# Substitutions in a nanobody against an Imm8 family immunity protein

Target, an Imm8 family immunity protein from Saccharibacillus: MLKPELQSFTVAQESCGEEADDFLIQIELDIGAESMQGSETFVIDVISPTRLEKTLELNETEFGRGMLITRNYDVSRVRSSIQKRLQTCSGETWAEIASNLSKYFRWEYD

Starting nanobody: QVQLQESGGGLVQAGGSLRLSCAASGSISNINEMGWYRQAPGKQREFVAISDEGLPMYAGSVKGRFTISRDNAKNTVYLQMNSLEPEDTAVYYCNVRDDYGDYWGQGTQVTVSA

Computed backbone of the complex, before any changes:
């Protein structure tokens, strides 16, 4: 079983409102497999409940794939949550790992 | 009573380098993370970098140009800023989190001229 490894965590964009709990940040993750060279980029939106509610005021509904909902702007906790999810995305090949990752993250080749 | 002492800001020409420092002192328990944020005039404070026990995290706008590091013995975090651009002009704030809360510095001005 190959395991995914997080090689880079980048806050690519931030949108923060007046209130501390009003935020949407976009995280780019470079993820590879252990002992392999290179990585592929995945993206996830990290959104607060307050910001999500504002989004729903504009659009009645939203699909949840590629979204991590969190109460507080806490990049370290976000990374920890992402790391725990990665532990469940093992596979026999990189293609299998990437398929499992794409259930939660948006893959750059989607 | 946590005190943060920031230093290393200043005026520099584009392409230049600066190194920011922030030392935490006072009644500090275990420091979980130390990091840097910045705020340009008329903009909201934005994330720059965080160092904790794991992989350092960076904003995309500074990745590859800025490097965060820390000296745990001195409770000090550093931000090495290379290839500075006018868009990096901002007040840079140190942030420290320990077991009891978040602490913020008063900020140090970084100005990058064309």
């Amino acid at each position: 079983m190959l395991k995914p490894e997080l090689q880079s965590f980048t806050v690519a964009q931030e949108s923060c409102g007046e209130e501390a709990d009003d935020f949407l940040i976009q995280i780019e993750l470079d993820i590879g497999a252990e002992s392999m060279q290179g990585s592929e980029t995945f993206v996830i939106d990290v959104i607060s409940p307050t910001r999500l509610e504002k989004t729903l005021e504009l659009n009645e509904t939203e699909f949840g794939r590629g979204m991590l909902i969190t109460r507080n702007y806490d990049v370290s906790r976000v990374r920890s949550s992402i790391q725990k999810r990665l532990q469940t995305c093992s596979g026999e090949t990189w293609a299998e790992i990437a398929s499992n990752l794409s259930k939660y993250f948006r893959w750059e080749y989607d | 009573q946590v005190q943060l002492q920031e230093s290393g800001g200043g005026l520099v020409q584009a392409g230049g380098s600066l190194r920011l420092s922030c030392a935490a002192s006072g009644s500090i328990s275990n420091i979980n993370e130390m990091g840097w944020y910045r705020q340009a005039p008329g903009k909201q404070r934005e994330f720059v970098a965080i160092s904790d026990e794991g992989l350092p995290m960076y904003a995309g706008s500074v990745k590859g140009r800025f490097t965060i590091s820390r000296d745990n013995a001195k409770n000090t975090v550093y931000l090495q800023m290379n290839s500075l651009e006018p868009e990096d002009t901002a007040v840079y704030y140190c942030n420290v989190r320990d077991d009891y809360g978040d602490y913020w510095g008063q900020g140090t001005q970084v100005t990058v001229s064309a």

The site spans target strand residues L6 to V11, E14, C16 and D30, nearby loops, and a helix bearing V75, S76 and R79. Numbering is sequential along each chain, not by an antibody scheme. All structures and binding effects are computed, not measured.

Substitutions are always in the binder, and the residues they contact belong to the target. Each mutant is compared with the reference, the best design so far.

## Y58L and R97H

Y58 in CDR2 pairs its backbone with F9 and V11, and R97 in CDR3 forms a salt bridge with D74. What happens when both change?

Result: The mutant ranks far worse, with no reliable binding pose. Mostly neutral histidine probably cannot sustain the salt bridge, though either substitution could be responsible.

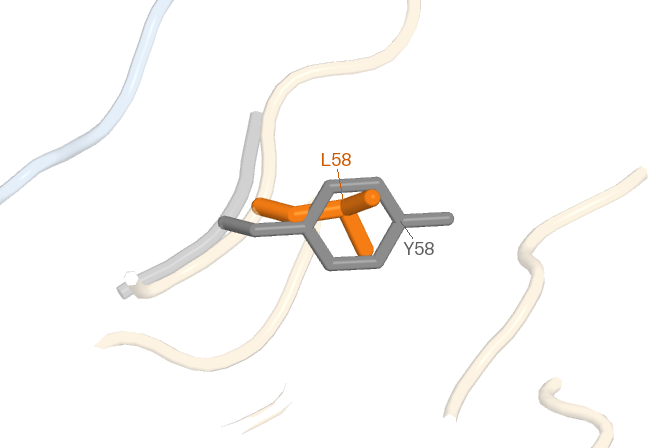
Y58L, with no target residue near enough to draw; close-ups show old side chains gray, new ones orange and target residues blue. Each close-up shows one of several predicted models, with close polar atoms joined by dashes; the text counts only contacts that most of the models share.

## I50H, D52W and M57D

In CDR2, I50 rests on V75, D52 pairs with R79, and M57 lies against F9, V75 and R79. How does this triple mutant fare?

Result: Predicted binding is much weaker, and the pose is uncertain. Losing a salt bridge while putting polar groups against a hydrophobic patch is a plausible cause.

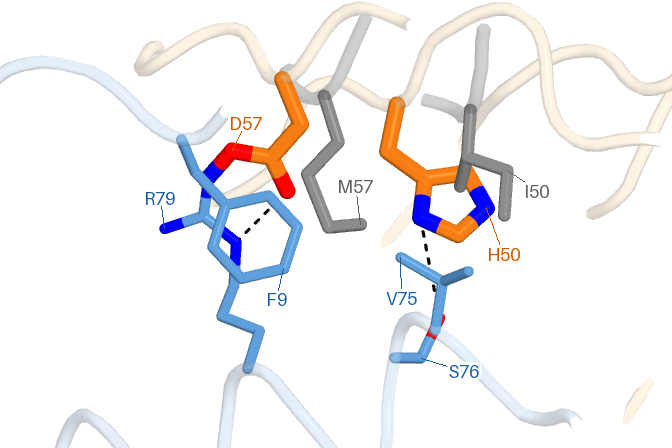
M57D and I50H with target F9, V75, S76 and R79.

## N32Y and L55I

N32 in CDR1 has no lasting contact. L55 in CDR2 sits against L6, Q7 and S8 and has a backbone hydrogen bond with R79. What do tyrosine and isoleucine do here?

Result: The mutant is predicted to bind more tightly and becomes the reference. I55 keeps the same partners and Y32 has no consistent one, so the contacts leave the gain unexplained.

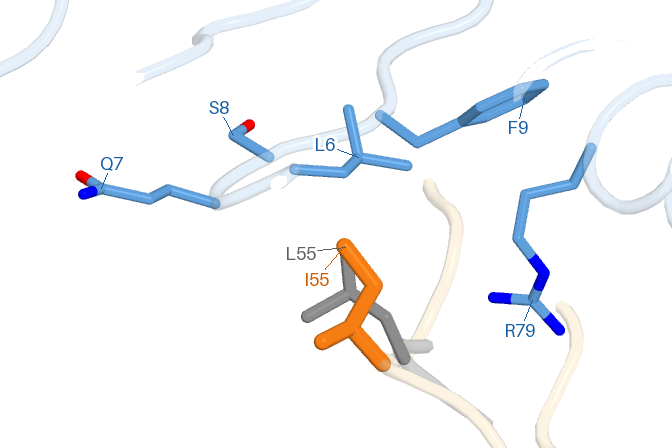
L55I with target L6, Q7, S8, F9 and R79.

## E33P, G54K and R97F

E33 in CDR1 hydrogen-bonds to S76 near the like-charged D74, G54 in CDR2 grazes R79, and R97 pairs with D74. What follows from replacing all three?

Result: A large predicted loss, with no dependable pose. Phenylalanine cannot form the salt bridge, and lysine may repel R79.

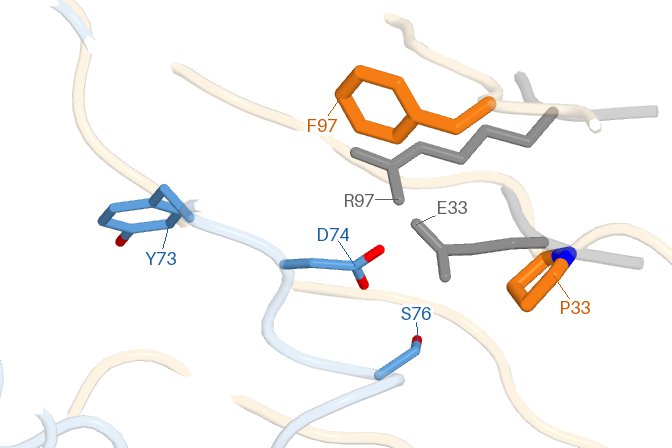
R97F and E33P, overlaid on the earlier pose, with target Y73, D74 and S76.

## I50V, G54Q and M57D

I50 touches V75, G54 skims R79, and M57 contacts F9, V75, S76 and R79. How does this combination compare?

Result: It ranks far worse and cannot be placed with confidence. Aspartate beside hydrophobic F9 and V75 is again a suspect, though not tested alone.

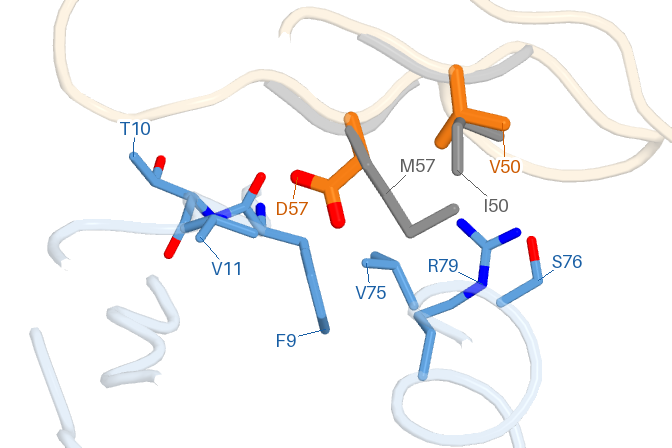
M57D and I50V, overlaid on the earlier pose, with target F9, V75 and R79.

## E33H, M57W and R97N

E33 bonds to S76, M57 covers F9 and V75, and R97 pairs with D74. What is the effect of exchanging them?

Result: The mutant is predicted to bind much more weakly, in no clear orientation. Tryptophan may be too bulky, and asparagine lacks the charge that complements D74.

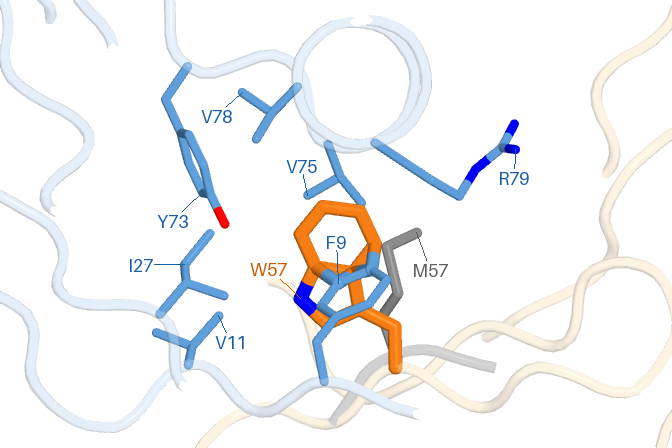
M57W with target F9, V11, Y73, V75 and R79.

## G54L, M57D and R97T

G54 lies at the edge of R79, M57 against F9 and V75, and R97 opposite D74. Where does this mutant rank?

Result: Far worse, again without a trustworthy pose. Giving up hydrophobic packing and a salt bridge together probably accounts for it.

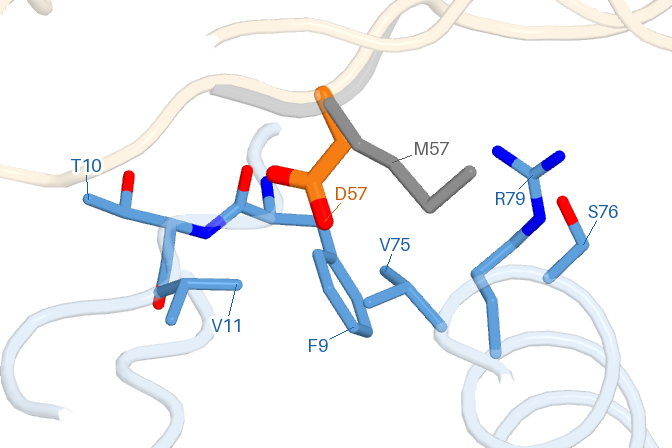
M57D, overlaid on the earlier pose, with target F9, V75 and R79.

## I55M

I55 rests on L6, Q7 and S8, with a backbone hydrogen bond to R79. What does an unbranched side chain do?

Result: The substitution is predicted to be harmful in this background. M55 has the same partners, so the contacts offer no reason.

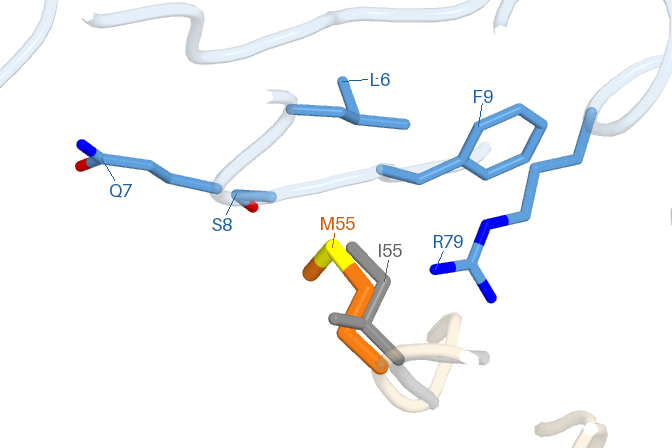
I55M with target L6, Q7, S8, F9 and R79.

## I55E

How does glutamate fare in the same spot, where I55 meets L6, Q7 and S8?

Result: Predicted binding is much weaker, and no convincing pose emerges. Despite the positive R79 nearby, a charge against L6 is probably costly.

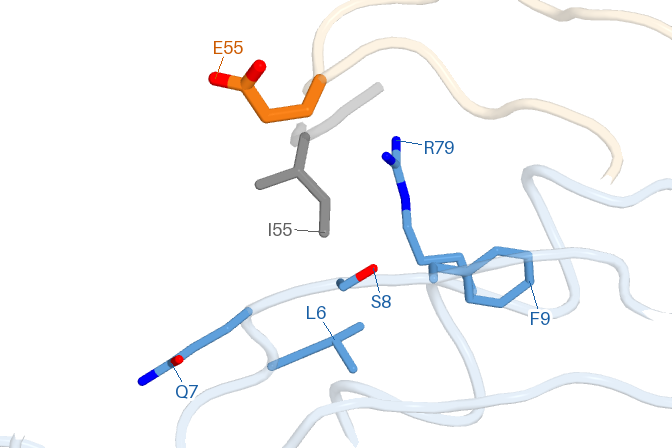
I55E with target L6, Q7, S8, F9 and R79.

## D52L, G54Q and A59W

D52 bonds to S76 and pairs with R79. G54 brushes R79, and A59 in CDR2 brushes T10 and V11. What do these replacements bring?

Result: A large predicted loss and an unresolved pose. Leucine cannot make the polar bonds of D52, and tryptophan may crowd the target strand.

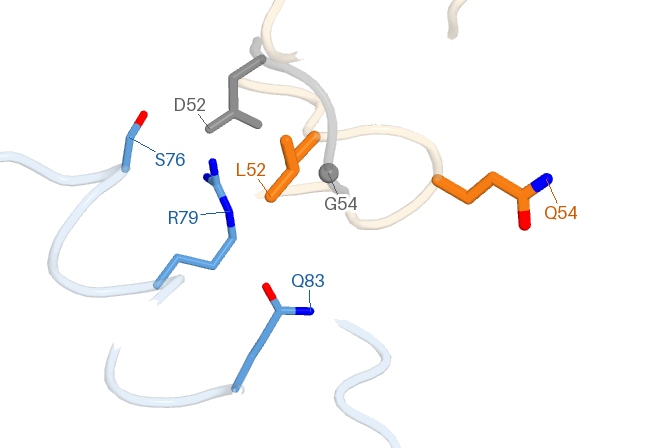
D52L and G54Q with target S76, R79 and Q83.

## E33A

E33 hydrogen-bonds to S76 and sits close to the negative D74. What if it is trimmed to alanine?

Result: The mutant ranks far better and is the new reference. A33 only grazes S76, but binder Y32 now hydrogen-bonds to D74 and leans on S76, while framework Y37 meets Y73. Removing charge repulsion probably lets this side of the nanobody settle in.

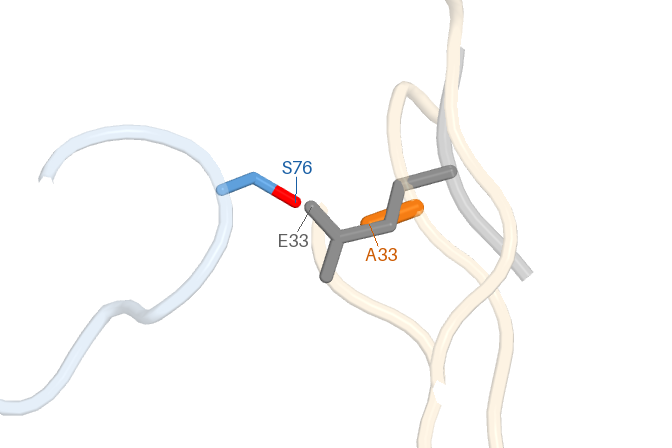
E33A with target S76.

## I50V, G54H and I55M

In this reference, I50 lightly touches V75 and S76, G54 skims R79, and I55 rests on L6 and S8. What do these substitutions do together?

Result: They are predicted to be harmless, ranking about level, and the reference stays. V50 sits against V75, H54 against R79, and M55 additionally reaches F9 and R79. More contact does not guarantee a predicted gain.

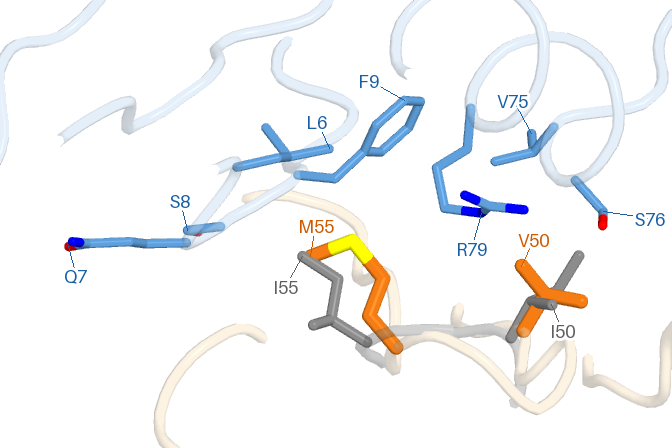
I55M and I50V with target L6, S8, F9, V75 and R79.

## G54H

G54 makes only glancing contact with R79. How does histidine behave here on its own?

Result: It ranks far worse. H54 lies against R79, but the contacts of binder Y32 and Y37 with D74, S76 and Y73 disappear. The ring may tilt the nanobody, an effect the previous mutant's other substitutions apparently offset.

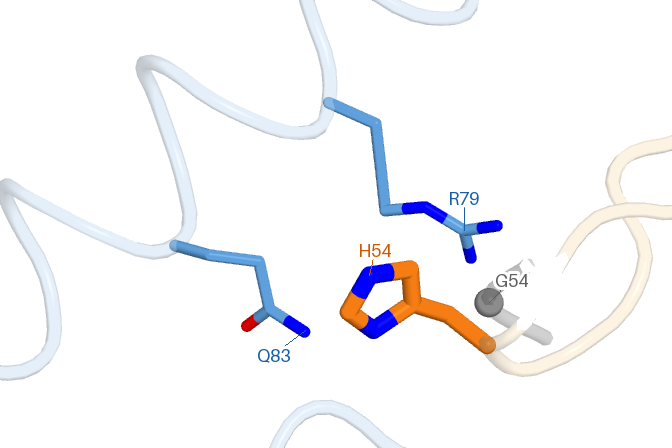
G54H with target R79 and Q83.

## G54K, M57L and Y58F

G54 borders R79, M57 contacts F9, V75 and R79, and Y58 pairs its backbone with F9 and V11. What comes of changing these?

Result: The mutant is predicted to bind far more weakly and has no reliable pose. Lysine may repel R79, or branched leucine may fit poorly; the effects cannot be separated.

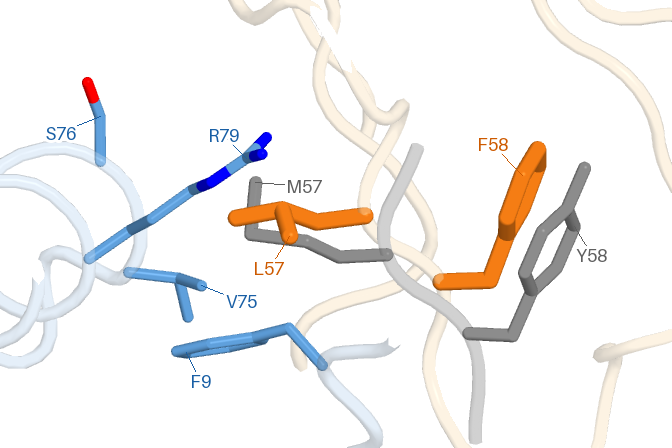
M57L and Y58F with target F9, V75, S76 and R79.

## A33F and I55M

A33 just reaches S76, and I55 lies on L6 and S8. How do phenylalanine and methionine compare?

Result: Predicted binding is much weaker, with the pose in doubt. Since M55 is tolerated in another combination, crowding by F33 seems the likelier cause.

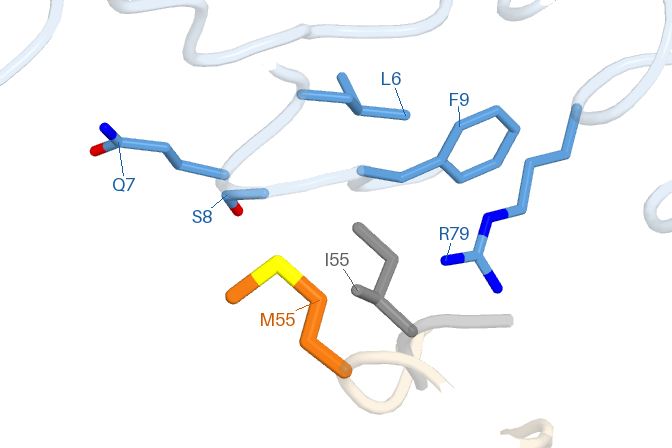
I55M with target L6, Q7, S8, F9 and R79.

## G54H, I55M and P56N

These CDR2 neighbours touch R79 faintly (G54), L6 and S8 (I55), and F9 faintly (P56). What happens when they change together?

Result: A predicted gain, making this the reference. H54 rests on R79, M55 spans L6, S8, F9 and R79, and N56 has no lasting partner. Binder I50 and D52 gain packing against V75 and R79, respectively. Replacing proline may free the loop to accommodate H54 and M55, each unfavorable when tried alone, but P56N is not isolated.

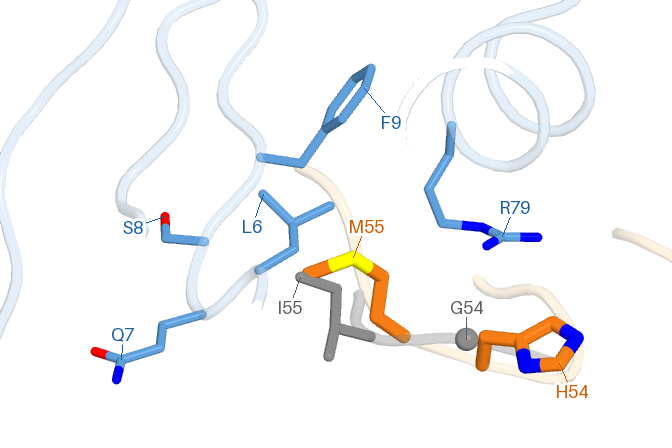
I55M and G54H with target L6, S8, F9 and R79.

## M57Y

M57 now lies against F9 and R79. What does tyrosine make of this position?

Result: The substitution is predicted to be very harmful. Y57 keeps both partners and adds a hydrogen bond to R79, but binder Y58 loses its backbone bond with F9. The rigid ring probably pries the paired strands apart.

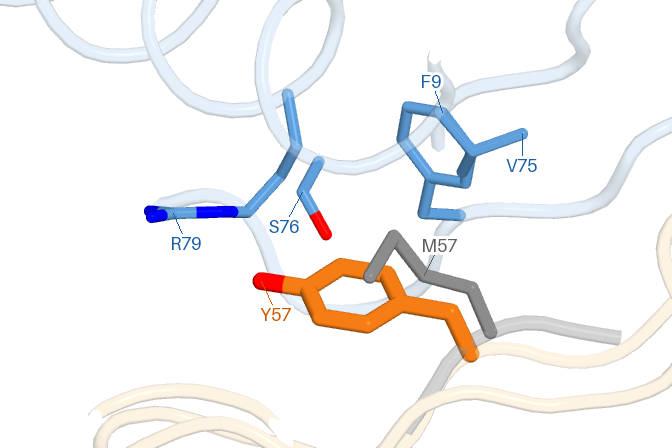
M57Y with target F9, V75, S76 and R79.

## What the predictions favor

The best design carries N32Y, E33A, G54H, L55M and P56N. It ranks far better than the start, with a confidently modelled interface.

Final nanobody: QVQLQESGGGLVQAGGSLRLSCAASGSISNIYAMGWYRQAPGKQREFVAISDEHMNMYAGSVKGRFTISRDNAKNTVYLQMNSLEPEDTAVYYCNVRDDYGDYWGQGTQVTVSA

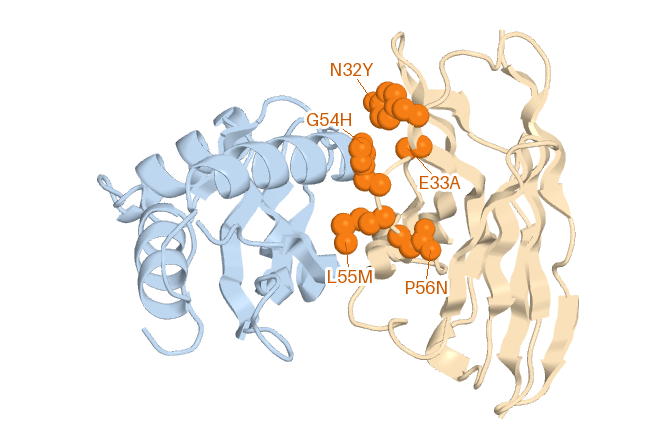
The final complex, target pale blue and binder pale orange, with side chains that differ from the start as orange spheres.

Along the target strand, the predictions favor backbone pairing of binder Y58 and G60 with F9 and V11, supported by framework F47 on V11 and V75 and by K63 at S8 and T10. Binder position 55 suits a hydrophobic side chain, and 57 suits flexible methionine; every mutant replacing M57 ranks far worse.

Around the helix, they favor complementary charges: binder D52 with R79, R97 with D74, and D99 with R77, although none is tested singly. Binder Y32 bonds to D74 and R77, and position 33 does best small and uncharged.

They disfavor an acid at binder position 33 or 55, a ring at 57, and histidine at 54 without accompanying changes in CDR2. A new contact seems worthwhile only if the strand pairing and the contacts around D74 survive.